# A nanobody against an NYN domain-containing protein

The target is an NYN domain-containing protein from Pseudomonadota, and the sequence used may be just one domain of it.

Target sequence: MAKIDNKPTPTPISTPDEKSPSTVTYRDLAFKSRTLVLADGRNFAVAQGRIQTGDSALIAFLEKHPEFQREFDSAAGA

Starting nanobody (VHH): QVQLVESGGGLVQAEGSLRLSCLVSGDTSYKGVMGWYRQAPGKQREFVARIYEYGDTDYADSVRGRFTISKDNSKKTLYLQMGSLQPEDTAVYYCRLYYKYTYWGQGTQVTVSS

The site comprises target strand residues R27, D28, Q69 and R70, and loop residues L29 to S33, Q48, G49, E67 and E71. Numbering is sequential along each chain, with no antibody scheme. All structures and binding outcomes here are computed, not measured in a laboratory. Each step changes the nanobody and is compared with the best design so far.

## The binding loops along target R27–K32

Problem 1: Binder Y52, in CDR2, lies against target D28, A30, F31, K32 and G49. What does Y52E do?

Solution: The change is predicted to be deleterious, and no reliable binding pose emerges. A charged glutamate probably cannot replace the broad surface of the ring.

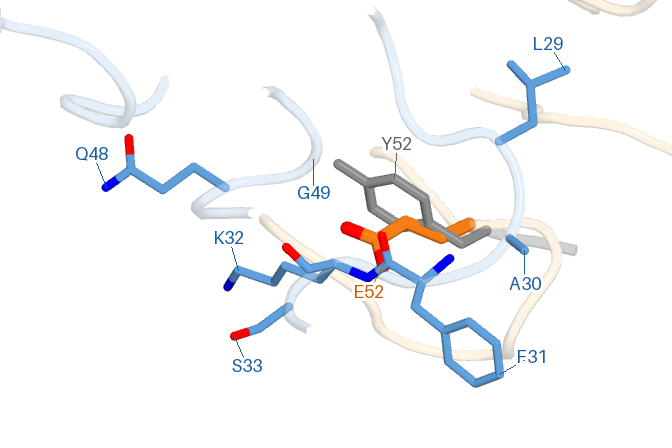
Y52E overlaid on the earlier pose near target L29–S33, Q48 and G49, with the old side chain gray, the new one orange and target residues blue. Dashes in these pictures mark polar contacts in a single prediction; only those that persist from model to model count as bonds in the text.

Problem 2: Binder R50, in CDR2, touches target R27, and its positive charge is near both that arginine and the target's own R50. How does R50G fare?

Solution: The prediction is deleterious, with the binder's placement left uncertain. Any relief from repulsion may be outweighed by losing the side chain's packing.

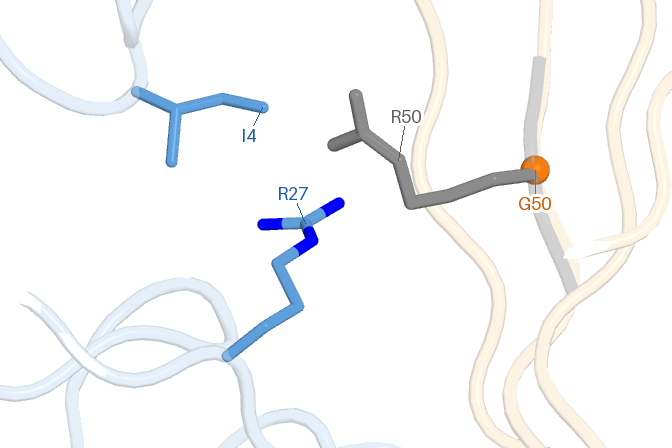
R50G overlaid on the earlier pose, with target I4 and R27.

Problem 3: Binder D58, in CDR2, rests against target K32 and forms a salt bridge with it. What follows from D58Y?

Solution: This step is predicted to be deleterious and yields no dependable pose. Tyrosine is bulkier and has no negative charge to offer the lysine, either of which could matter.

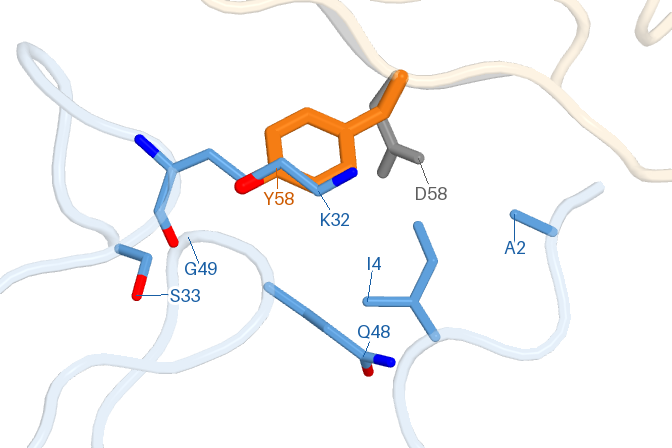
D58Y overlaid on the earlier pose, with target K32, S33, Q48 and G49.

Problem 4: Binder Y52 still covers target D28, A30 to K32 and G49. What about Y52N?

Solution: Asparagine is predicted to be deleterious, and the complex cannot be modelled with confidence. Since an uncharged replacement also suffers, the missing ring is the likelier cause.

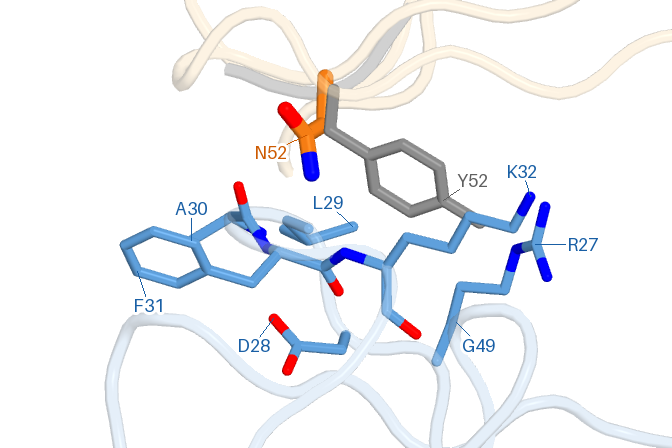
Y52N overlaid on the earlier pose, with target R27–K32 and G49.

Problem 5: Binder D58 pairs with target K32. What is the effect of D58T?

Solution: It is predicted to be deleterious, again without a trustworthy pose. Threonine is small, so bulk cannot explain both results here, and lost charge may be the common factor.

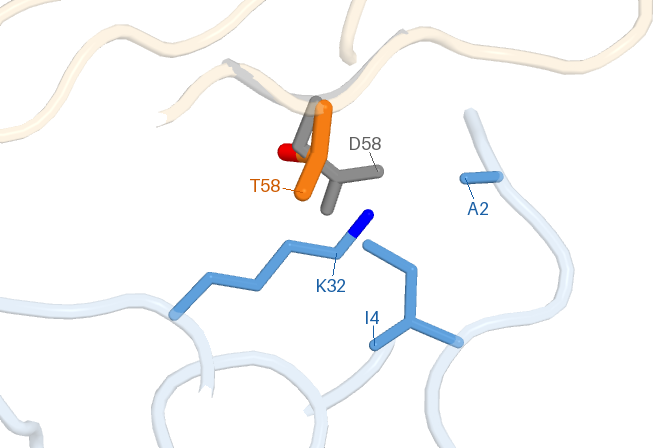
D58T overlaid on the earlier pose, with target A2, I4 and K32.

Problem 6: Binder Y98, in CDR3, sits against target R27 and L29. What does Y98N do?

Solution: A deleterious effect is predicted, and the binding arrangement becomes unclear. A ring can cover both an arginine and a leucine, which a short amide probably cannot.

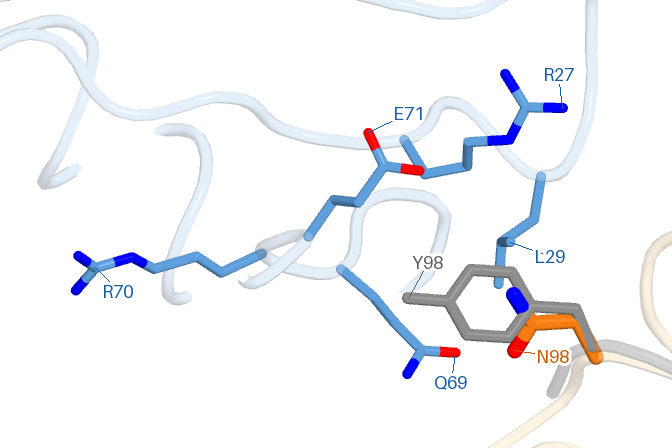
Y98N overlaid on the earlier pose, with target R27, L29 and Q69–E71.

## CDR2 beside target L29–K32

Problem 7: Binder E53 makes a backbone-to-backbone hydrogen bond with target L29. How does E53I fare?

Solution: The change is predicted to be beneficial and is carried forward. I53 keeps the backbone bond and adds side-chain contact with target L29 and A30, nonpolar neighbours that likely suit isoleucine better than glutamate. Binder Y52 now reaches L29, and binder T57 gains a backbone hydrogen bond to target K32. Binder D58 loses its salt bridge, so that pairing is not indispensable.

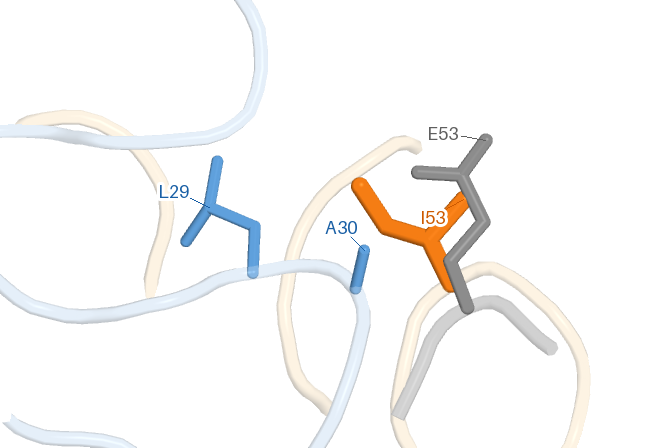
E53I beside target L29 and A30.

Problem 8: Binder I53 bonds to the backbone of target L29 and nestles against L29 and A30. What happens with I53H?

Solution: Histidine is predicted to be strongly deleterious, leaving no credible pose. Its flat, polar ring seems a poor match for this aliphatic patch.

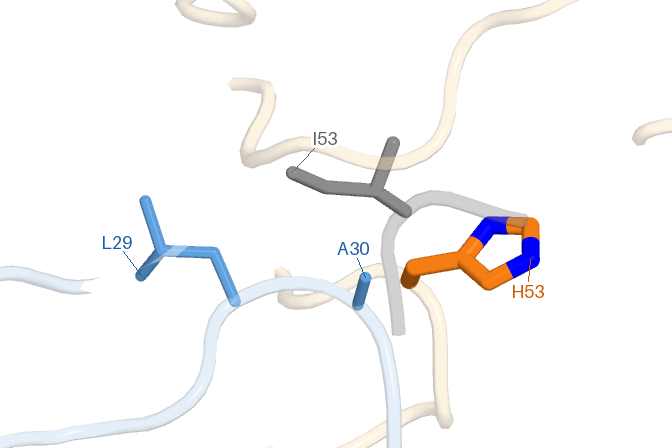
I53H with target L29 and A30.

Problem 9: Binder D56, in CDR2, touches target K32 and hydrogen-bonds to its backbone. What does D56S do?

Solution: This is predicted to be deleterious. S56 only grazes target A30, F31 and K32, and the bonds from binder positions 56 and 57 to K32 disappear, although the D58 salt bridge returns. Serine may be too short to hold the target's backbone.

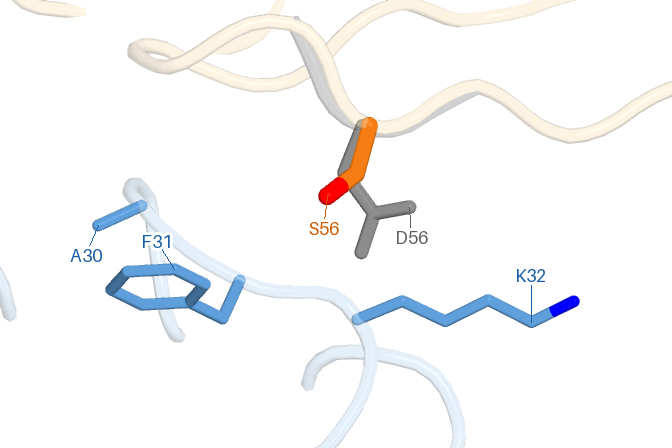
D56S with target A30–K32, the old binder overlaid on the new pose.

## CDR3 and the target's strands

Problem 10: Binder Y99, in CDR3, leans on target L29 and Q69. What is the effect of Y99N?

Solution: The step is predicted to be beneficial, and N99 joins I53 in the best design so far. It makes only faint contact with L29 and Q69, and binder K100 loses its backbone hydrogen bond to Q69. These contacts do not explain the gain.

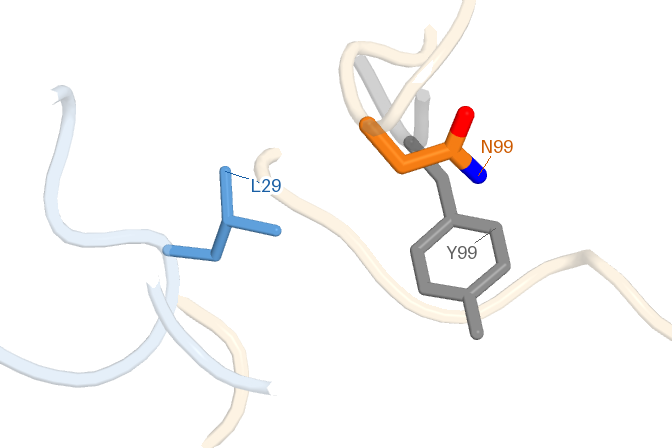
Y99N with target L29, the old binder overlaid on the new pose.

Problem 11: Binder Y98 now contacts target R27, L29 and Q69. How does Y98E fare?

Solution: Glutamate is predicted to be deleterious. It forms a salt bridge with R27 but gives up the ring's packing. As with asparagine, a polar group appears not to make up for the lost surface.

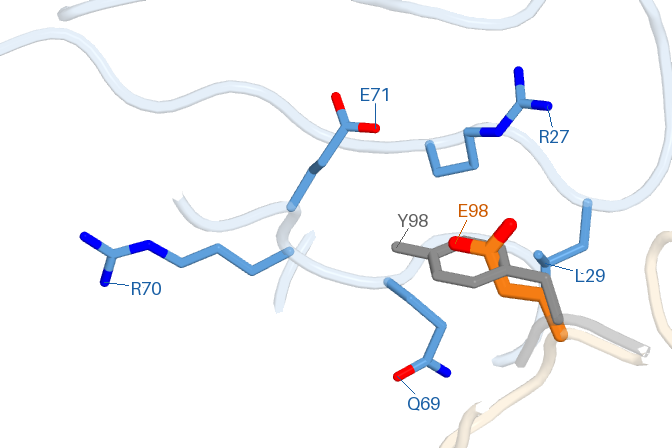
Y98E with target R27, L29 and Q69–E71.

Problem 12: Binder Y103, in CDR3, has no consistent contact with the target. What does Y103R do?

Solution: The predicted effect is deleterious. Arginine finds no lasting partner either, so the contacts offer no explanation.

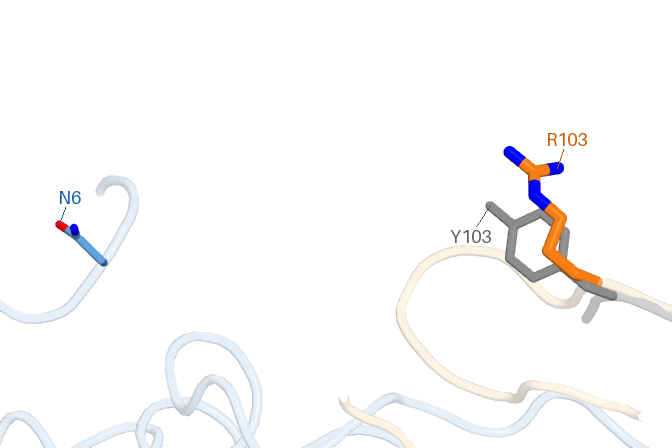
Y103R with target N6.

## CDR2 and CDR3 across the site

Problem 13: Binder Y52 now hydrogen-bonds to target R27 and lies against D28 to K32 and G49. What follows from Y52W?

Solution: Tryptophan is predicted to be beneficial and is kept. The pose shifts, and W52 trades the R27 bond for hydrogen bonds to the backbone of target D28 and F31, while covering L29 to K32 and G49. Binder Y54 gains a backbone-to-backbone bond with target A30 and loses a bond to target E67, and binder T57 loses its bond to K32. The larger ring plausibly fits this loop better, consistent with the results for smaller residues.

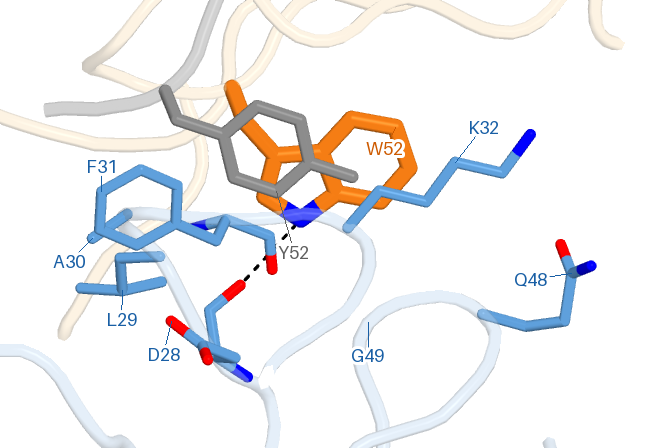
Y52W with target D28–K32, Q48 and G49.

Problem 14: Binder R50 remains near the like charge of target R27. What about R50H?

Solution: The change is predicted to be deleterious. H50 hardly reaches R27. Both replacements tried here are shorter than arginine, so length may matter, but the contacts do not show why.

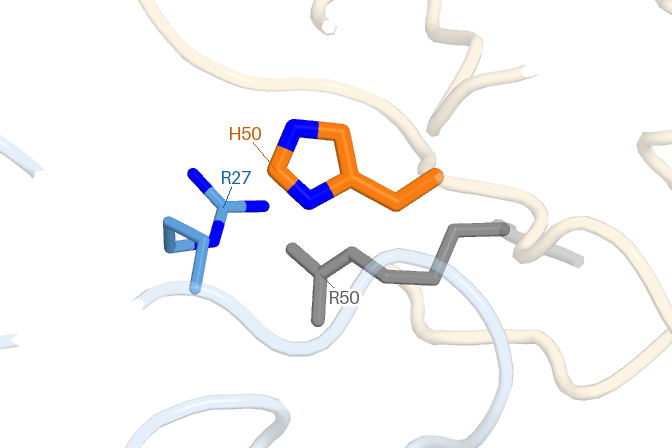
R50H with target R27.

Problem 15: With W52 in place, binder Y103 still lacks a regular target contact. What does Y103R do in this setting?

Solution: Here it is predicted to be strongly deleterious. R103 makes no stable contact, although binder N99 gains a backbone hydrogen bond to target Q69. The tyrosine might support the shape of CDR3, but that is conjecture.

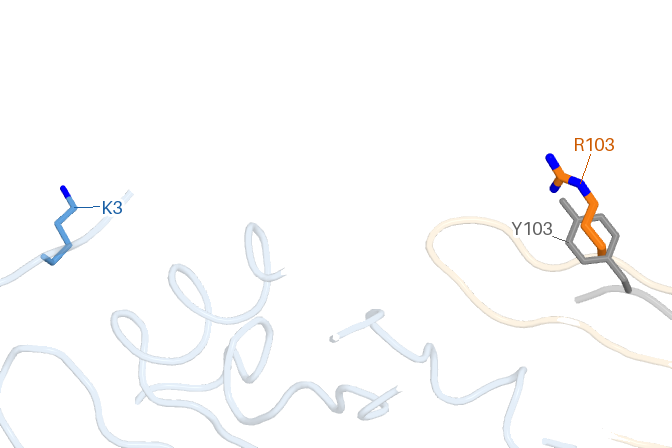
Y103R with target K3.

Problem 16: Binder Y54, in CDR2, bonds backbone to backbone with target A30 and rests on A30 and F31. How does Y54G fare?

Solution: Glycine is predicted to be deleterious. The backbone bond survives, but the packing goes. Binder W52 also loses its bond to F31, and binder I53 its contact with A30, suggesting that the ring helps seat its neighbours.

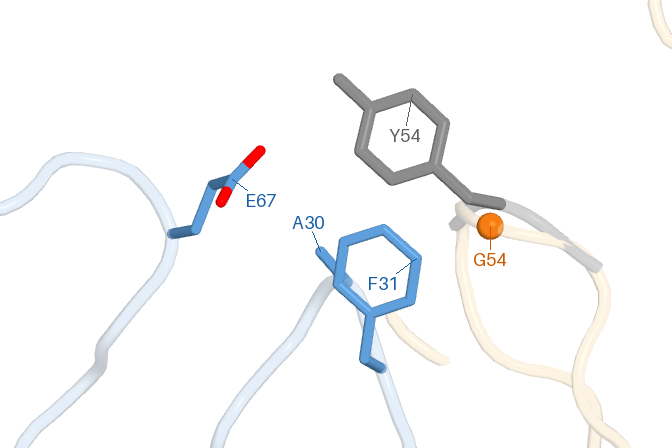
Y54G with target A30, F31 and E67.

Problem 17: Binder Y98 lies against target R27 and L29. What is the effect of Y98F?

Solution: The change is predicted to be neutral, and Y98 stays. The pose shifts, with F98 touching target R27, L29 and Q69. The ring seems to matter more than its hydroxyl.

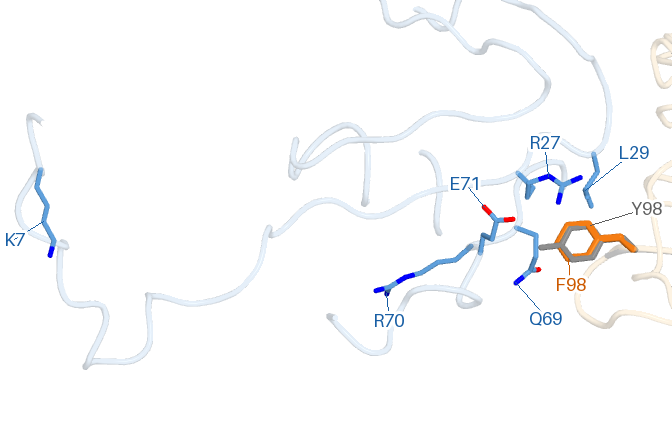
Y98F with target K7, R27, L29 and Q69–E71.

Problem 18: Binder D56 still touches target K32 and bonds to its backbone. What does D56S do alongside N99 and W52?

Solution: Once more, serine is predicted to be deleterious. It stays against K32 but lacks the hydrogen bond, which is the likely cost.

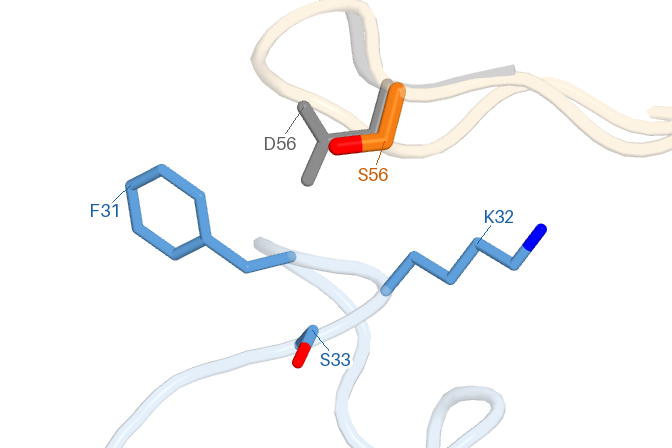
D56S with target F31–S33.

Problem 19: Starting from the same contacts between binder D56 and target K32, how does D56E fare?

Solution: This step is predicted to be deleterious. E56 keeps the bond to the K32 backbone and touches target F31 and K32. Binder Y54 regains its bond to target E67, and binder R96 meets target A78. Charge and a hydrogen bond evidently do not suffice. Aspartate's exact length may matter, though the contacts leave this unresolved.

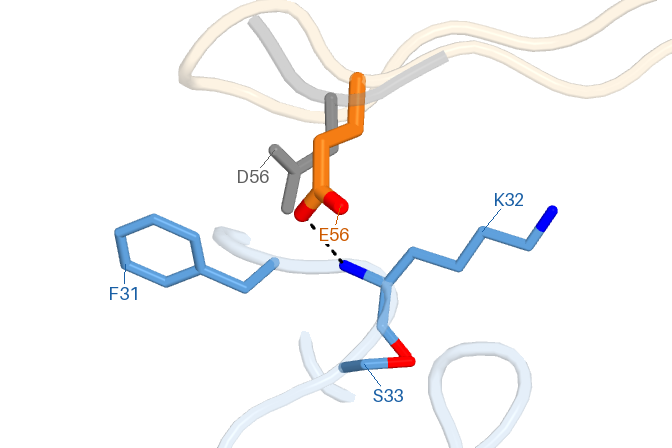
D56E with target F31–S33.

## What this target wants from a binder

The best design overall carries E53I + Y99N + Y52W. It is predicted to bind far better than the start, with a confidently modelled interface.

Final nanobody: QVQLVESGGGLVQAEGSLRLSCLVSGDTSYKGVMGWYRQAPGKQREFVARIWIYGDTDYADSVRGRFTISKDNSKKTLYLQMGSLQPEDTAVYYCRLYNKYTYWGQGTQVTVSS

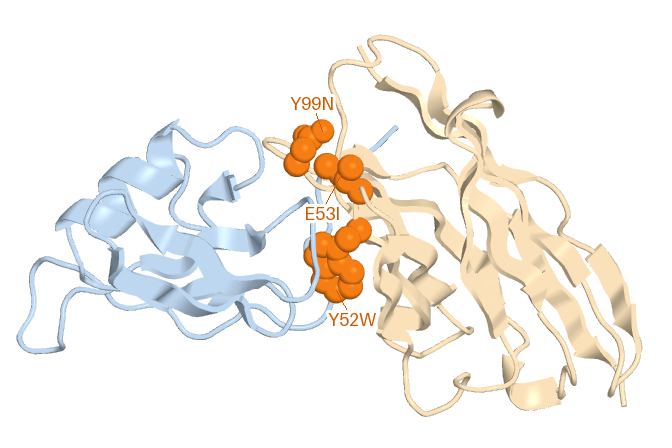
The final complex, with the target pale blue, the binder pale orange and side chains that differ from the start as orange spheres.

CDR2 carries most of the modelled interface, along target D28 to K32. The predictions favor a large aromatic residue at binder position 52, with tryptophan ahead of tyrosine, an aliphatic isoleucine at 53 against target L29 and A30, and tyrosine at 54 against A30 and F31. Beside target K32, they favor aspartate at both binder 56 and 58. Binder R50 is preferred to glycine or histidine despite the nearby positive charge.

In CDR3, the predictions favor tyrosine or phenylalanine at 98 over target R27 and L29. They also prefer asparagine to tyrosine at 99 and tyrosine to arginine at 103, for reasons the contacts do not reveal. Binder V33 and K100 touch target L29 and Q69 respectively, but neither was varied.

The predictions disfavor replacing the rings at 52, 54 and 98 with small or charged residues, putting histidine at 53, and shortening or lengthening D56. An added salt bridge or extra contact does not by itself mean better predicted binding.